# Side-chain recognition of a MarR family regulator by a minibinder

The target is a DNA-binding MarR family transcriptional regulator from Pseudomonadota.

Target sequence: MSSIQAPEENLGVLVRQVRDGLFHLFERKLASSGLELNLSQYLVLKRLAYHGAQTATELARAIDHDAGAMTRLLDKLEEKGYLRRQPHQEDRRALQITLTEAGLALWTTMRSCGDDSMGQALVDLSAEEQETLISLLKRVRNSLENAQ

Starting binder sequence: MTEEEKKKMKKILLKRFIKQQETLSDIKKKMKKNGNTNPEFERMFEIIKKIFFKLALEFIKLLQEPDTSDEELYEIKRKAAILEALIKILLKMQ

The two are predicted to dock like this:
């Protein structure tokens, strides 16, 4: 036994480990799919698919990326034809980023990879346990939001 | 075909593709809830998913091209129709 007691089973550590494990598993699914996409690119497409037009700043914050890394990532996705930049109607200094038809098709295709990864992660849980886990996580999220 | 006709066909195919994915997703959800699924149904579902994925990759490449031939569009349309028929057969099997 280690002389240092690791807090590996406290909730905070477990949440981080589950998040990192899910990302790792999903990256493997993306690599095996024949799609030339990394996880960060996938998360940008996902964000745009669910939330519509976004600025680069909003995307960087949503995905926890620095601004320079986000700019390079967006340039690559635009070069591949998956997104476009357009002037913001209400703020002419801002560029709005939206999915192209190819980007929407790509996102549509990749939803199954995400579902497969989650299914594998939850394989040892019954349907009832999965519903309970989701419910409990939502309650914790709501408590955190209310503490603002 | 004119460029306008090609753009219209691409939009129609995209809507069809989205609908097919939604249908396959709904089928998968019902399989998980029931928990008691015919093994032949499950094998057919997995085959159809693979066909969908291959067709999707072809369609994405087509959407990325600046110039799309009539032949490419008609081939994708034909494959999408075959896939739709397979999904209907799968739905009849429950």

Nothing here is measured in a laboratory: every structure, and every effect on binding, is a computed prediction.

## Helix 1 and the target's E101 to T108 surface

The L14->I/K32->R mutant's affinity for the target is estimated to be far lower than that of the starting design. In binder helix 1, L14 rests against the target's E101 and A105, while K32 only grazes its G119 and Q130. The mutant cannot be placed reliably on the target, so its contacts are unknown. Isoleucine branches closer to the backbone than leucine and may fit poorly here, but this pair does not separate the two changes. The starting sequence remains the working design.

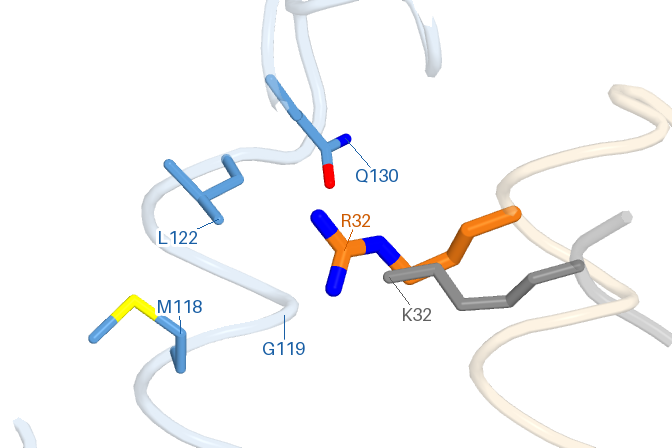
Binder change K32->R near the target's M118, G119, L122 and Q130, with the old side chain in gray, the new one in orange and target residues in blue. These views use one predicted model apiece and draw its polar contacts as dashes; only those that persist from model to model count as bonds in the text.

If the binder acquires F17->L/Q21->L, the complex is predicted to be much less stable. Binder F17 covers the target's A105 and T108, and Q21, one turn further along, also leans on T108. No dependable bound arrangement emerges for the mutant. The leucines remove both a flat ring and a polar amide, which suggests that a greasy side chain is not enough for at least one of these sites. Neither change is kept.

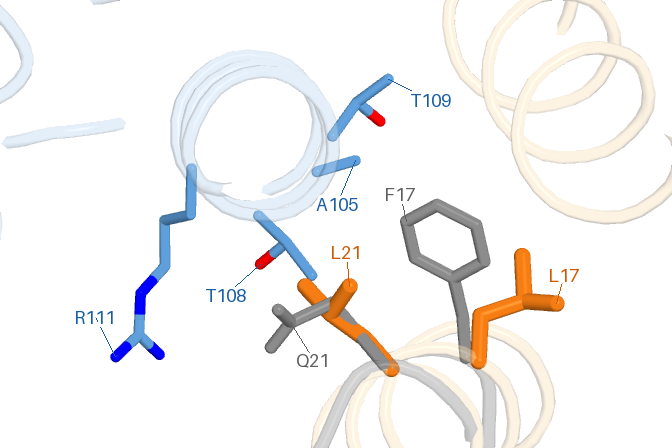
F17->L/Q21->L overlaid on the working design's pose, beside the target's A105, T108, T109 and R111.

## Contacts at the target's D116 and Y82

Carrying K28->E/K49->R, the binder is expected to hold the target about as well as the working design. Binder K28 in helix 1 and K49 in helix 2 both form salt bridges with the target's D116. In the mutant, E28 puts a negative charge near that aspartate, R49 merely brushes the target's S112, and binder F53 leaves the target's L35. The contacts do not explain so little effect, although exposed salt bridges often contribute little because water competes for the charges. The working design is unchanged.

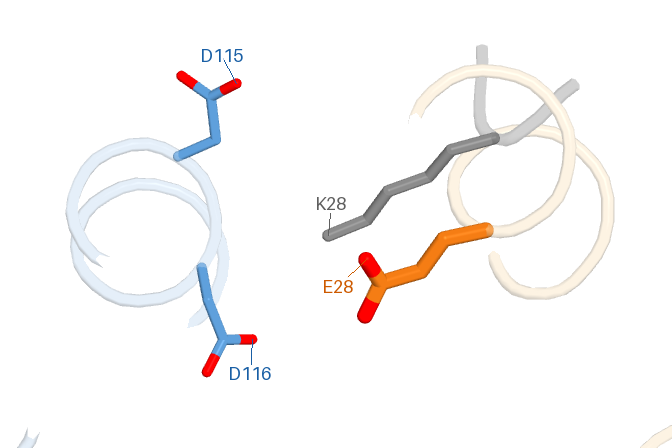
K28->E beside the target's D115 and D116.

For F17->A/I18->F/Q64->R, the prediction is impaired binding. Binder A17 gives up the ring's contact with the target's A105 and hardly reaches T108. Binder I18 lies against the target's L104, whereas F18 only skims T108 and R111. In helix 2, R64 retains Q64's hydrogen bond to the target's K80 backbone and still lies against Y82, but no longer hydrogen-bonds to that tyrosine. Any of these losses could matter, and all three changes are dropped.

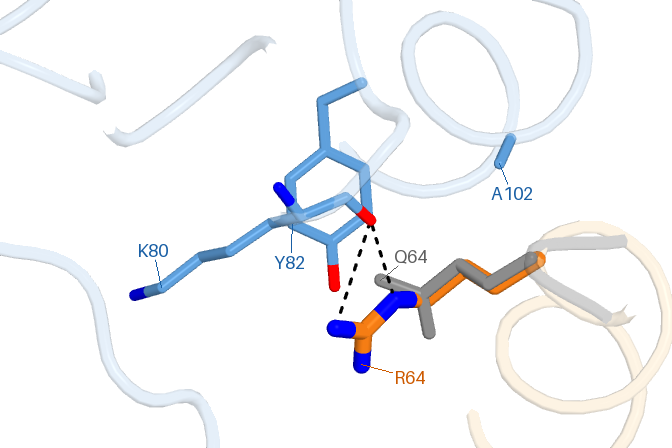
Q64->R with the target's K80, Y82 and A102.

The K11->T/K32->R/K49->R mutant's estimated affinity is close to that of the working design. Binder T11 hydrogen-bonds to the target's E101, which K11 scarcely reaches. R32 settles against the target's G119, and R49 preserves the salt bridge to D116. These additions bring no clear benefit and are not adopted. Since arginine is tolerated at position 32 here, L14->I becomes the likelier cause of the first mutant's loss.

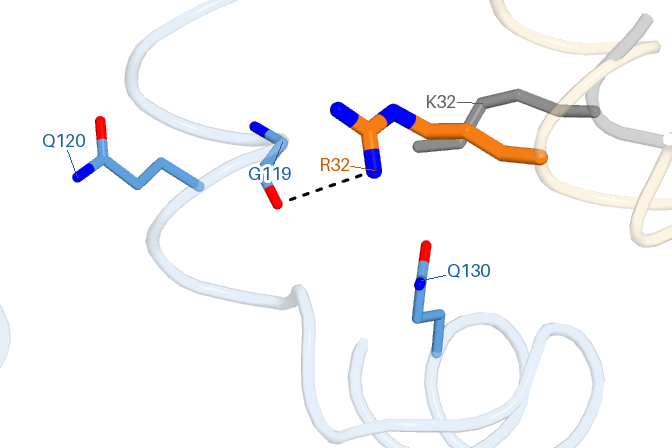
K32->R near the target's G119, Q120 and Q130.

## The binder's helices and the edge of the interface

With I48->T/I51->E/L91->Q, the modelled complex is far less stable, and its geometry is uncertain. Binder I48 and I51 in helix 2 and L91 in helix 3 have no lasting contact with the target, so no direct interaction explains the result. All three go from hydrophobic to polar or charged, which may loosen the packing that holds the binder's helices in position. The original residues stay.

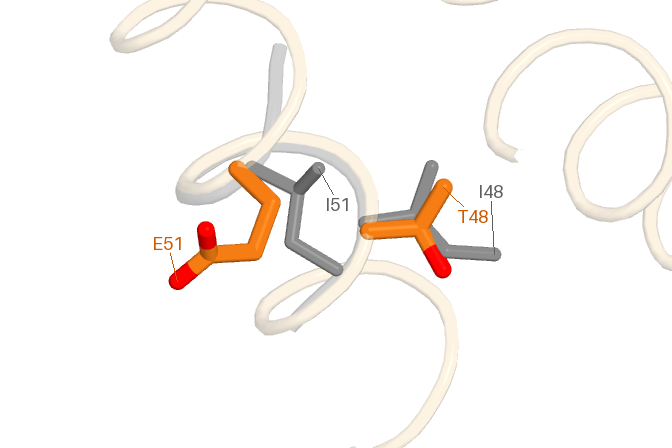
I48->T/I51->E overlaid on the working design's pose, with no target residue near enough to be drawn.

Carrying K28->Q/K33->R, the binder is predicted to bind more strongly than the working design. Binder Q28 gives up the salt bridge to the target's D116 and stays only marginally in touch with it. Meanwhile R33, replacing a lysine with no steady partner, lies against the target's A127 and forms a salt bridge with E131. Arginine's long reach and broad charged tip make this new contact a plausible source of the gain, though neither change is tested alone. This mutant becomes the working design.

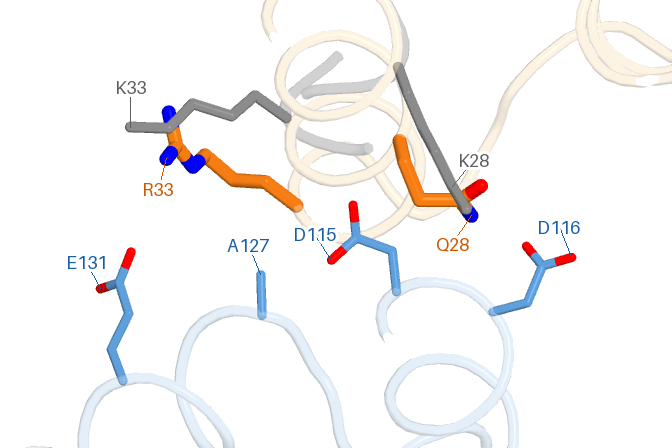
K28->Q/K33->R with the target's D115, D116, A127 and E131.

The computed result for I60->A/L63->I is weaker binding. Binder I60 in helix 2 fits against the target's Y82, A105 and L106, but alanine reaches only A105. I63 keeps the leucine's contacts with the target's E101 and A102. Elsewhere, binder F17 comes away from A105 and T108, and E46 approaches the like-charged D116. New contacts from binder K11 to E101 and from the A56 backbone to T109 evidently do not compensate. Lost hydrophobic bulk at position 60 is the likelier cause, and the pair is discarded.

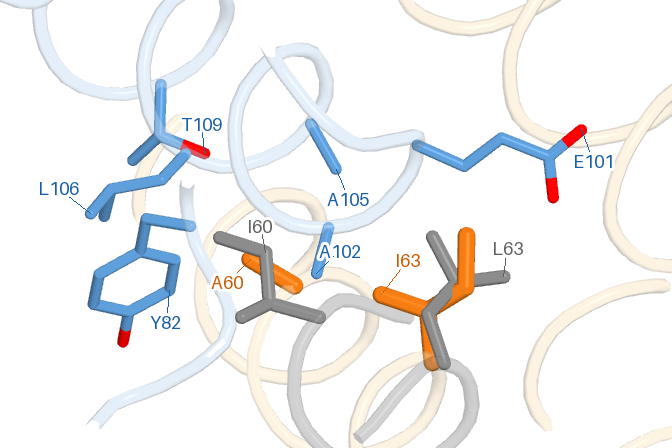
I60->A/L63->I among the target's Y82, E101, A102, A105, L106 and T109.

The estimated affinity of Q21->Y/T23->S/R33->K falls far below that of the working design, with no trustworthy placement on the target. The changes put a bulky ring where binder Q21 meets the target's T108, trim a residue that has no steady target contact, and remove the arginine that pairs with the target's E131. Their shares of the loss cannot be separated, and none is kept.

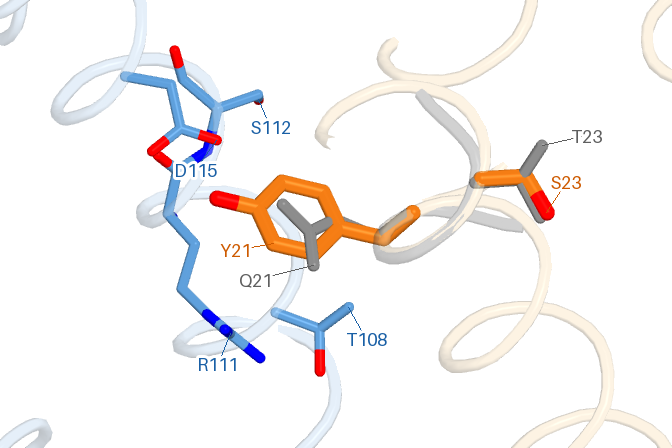
Q21->Y/T23->S overlaid on the working design's pose, near the target's T108, R111, S112 and D115.

## Polar groups around the target's T109, K80 and R111

Once the binder acquires F17->H, the complex is expected to be more stable. Like phenylalanine, H17 lays a flat ring on the target's A105 and T108, but it adds hydrogen bonds to T109 and the A105 backbone. Binder F59 also comes to rest on A105. This single change suggests that a surface of alanine and threonines suits a ring that can both pack and hydrogen-bond. Leucine and alanine, tried earlier alongside other changes, offer neither the ring nor its nitrogens. H17 joins the working design.

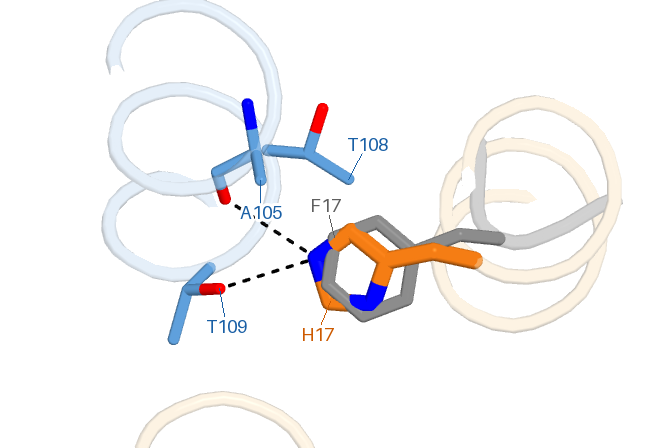
F17->H against the target's A105, T108 and T109.

Carrying Q64->E, the binder is predicted to be much weaker than the working design. Binder E64 still packs against and hydrogen-bonds to the target's Y82, but the bond to the K80 backbone disappears. Glutamine's amide can donate a hydrogen bond to a backbone carbonyl, whereas a charged glutamate cannot, and that difference probably accounts for the loss. Of the three side chains tried here, only glutamine bonds to both partners, and it stays.

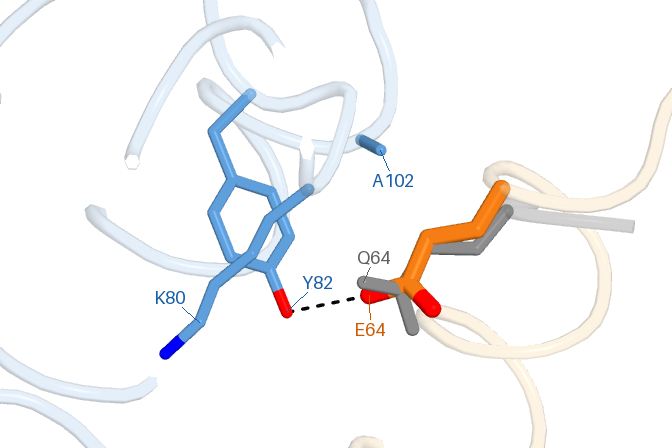
Q64->E with the target's K80, Y82 and A102.

For Q21->R/L57->K, the calculation gives severely impaired binding and no reliable bound structure. In the working design, binder Q21 lies against the target's T108 and R111, and L57 in helix 2 meets the target's L35. Arginine would bring a positive charge close to R111, while lysine would put a charge into a contact between leucines. Either could be costly, and both are set aside.

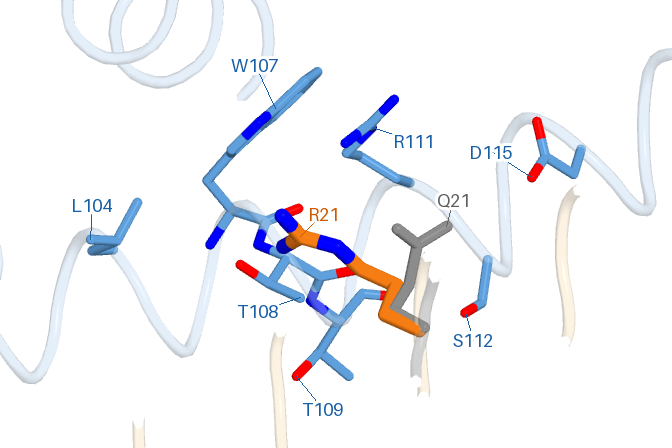
Q21->R overlaid on the working design's pose, among the target's L104, W107, T108, T109, R111, S112 and D115.

## The target's T109 to D116 stretch

The Q28->R/A56->G/K92->S mutant's affinity is estimated to exceed that of the working design. Binder R28 extends along the target's D115 and D116 and forms a salt bridge with D116. G56 largely withdraws from the target's T109, while binder F52 gains contact with T109 and F53 with M110. Position 92 in helix 3 remains clear of the target. Hydrogen bonds from binder H17 to the A105 backbone and from S25 to D115 are lost. The gain may reflect arginine's fit to the acidic patch, room made by glycine for the neighbouring rings, or both. All three changes enter the working design.

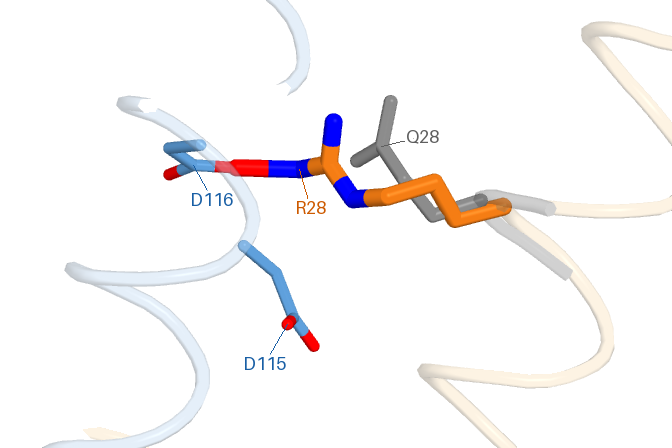
Q28->R beside the target's D115 and D116.

Given Q21->Y/S25->R/G35->P, the complex is predicted to be far less stable. Binder Y21 keeps contact with the target's T108 and R111 and adds S112, but loses glutamine's hydrogen bond to R111. R25 finds no steady partner, where serine grazes the target's D115. Binder position 35, in a loop, stays off the target, although proline could restrict a backbone that glycine leaves flexible. Nearby, binder H17 trades packing on T108 for a hydrogen bond, I18 leaves T108, and F52 shifts from T109 to S112. The working design stands.

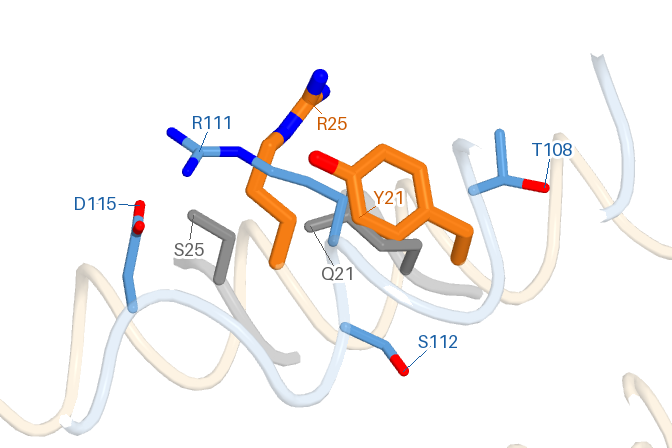
Q21->Y/S25->R near the target's T108, R111, S112 and D115.

Carrying R28->K/F53->H/L57->I, the binder is expected to bind much as the working design does. Binder K28 makes only glancing contact with the target's D116, K49 loses its salt bridge there, and H17 comes off A105. Binder H53 leaves the target's M110 but stays against S33 and T109 and adds a hydrogen bond to the S33 backbone. I57 preserves the hydrophobic contact with the target's L35. The new bond may offset the losses, or the D116 salt bridges may again matter little. The changes are not carried forward.

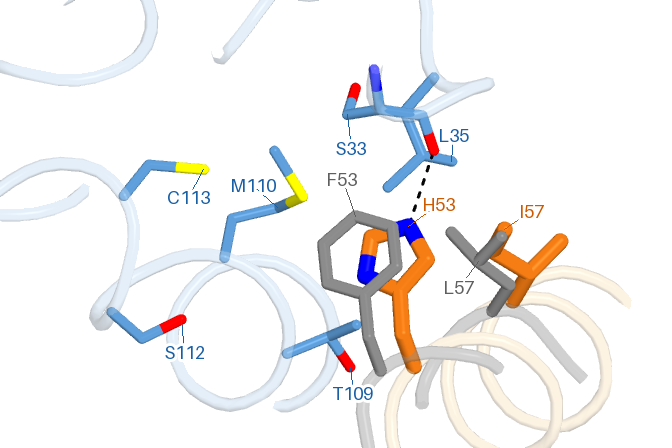
F53->H/L57->I among the target's S33, L35, T109, M110, S112 and C113.

The prediction for Q21->Y is essentially unaltered binding. Binder Y21 spreads across the target's T108, R111, S112 and D115, exchanging the hydrogen bond to R111 for one to D115, and binder F52 also reaches S112. The broader contact brings no clear gain, so glutamine stays. Because tyrosine alone is tolerated, the two earlier losses involving it probably arise from the accompanying changes or from the combinations.

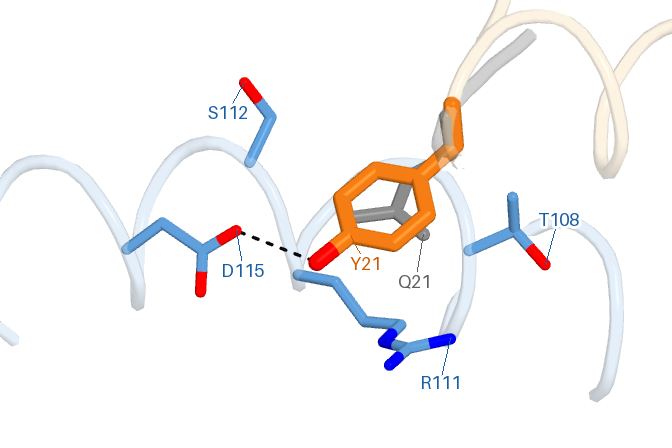
Q21->Y with the target's T108, R111, S112 and D115.

## The complex as a whole

The best design carries F17->H/K28->R/K33->R/A56->G/K92->S relative to the start. It is predicted to bind far better than the starting design, with a confidently modelled interface.

Final binder sequence: MTEEEKKKMKKILLKRHIKQQETLSDIRKKMKRNGNTNPEFERMFEIIKKIFFKLGLEFIKLLQEPDTSDEELYEIKRKAAILEALIKILLSMQ

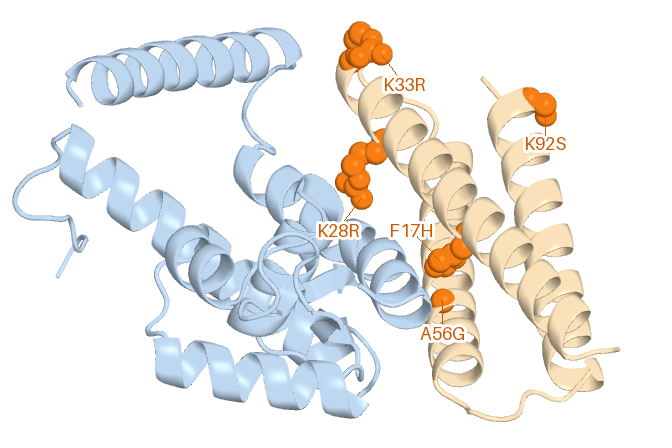
The whole final complex, with the target in pale blue, the binder in pale orange and side chains that differ from the start as orange spheres.

## What this target wants from a binder

The predictions favor two helices laid over the target's E101 to D116 stretch. The clearest evidence, from single changes, supports histidine at binder position 17, packing on the target's A105 and T108 and bonding to T109, and glutamine at 64, bonding to the target's Y82 and K80 backbone. Position 21 accepts glutamine or tyrosine.

Evidence from combined changes favors leucine at binder position 14, isoleucine at 18 and 60, a ring at 53, and leucine or isoleucine at 57 against the target's L35. Binder F52, F59 and L63 complete the modelled packing. Arginines at 28 and 33 and glycine at 56 accompany predicted gains, but none is isolated. The D116 salt bridges appear dispensable, and R33's pairing with the target's E131 is not among the final interface's contacts.

Above all, the predictions argue against glutamate at binder position 64. More tentatively, they disfavor shrinking 17 or 60, positive charge at 21 or 57, the pairing of arginine at 25 with proline at 35, and polar replacements for the hydrophobic residues at 48, 51 and 91, even though these lie off the interface.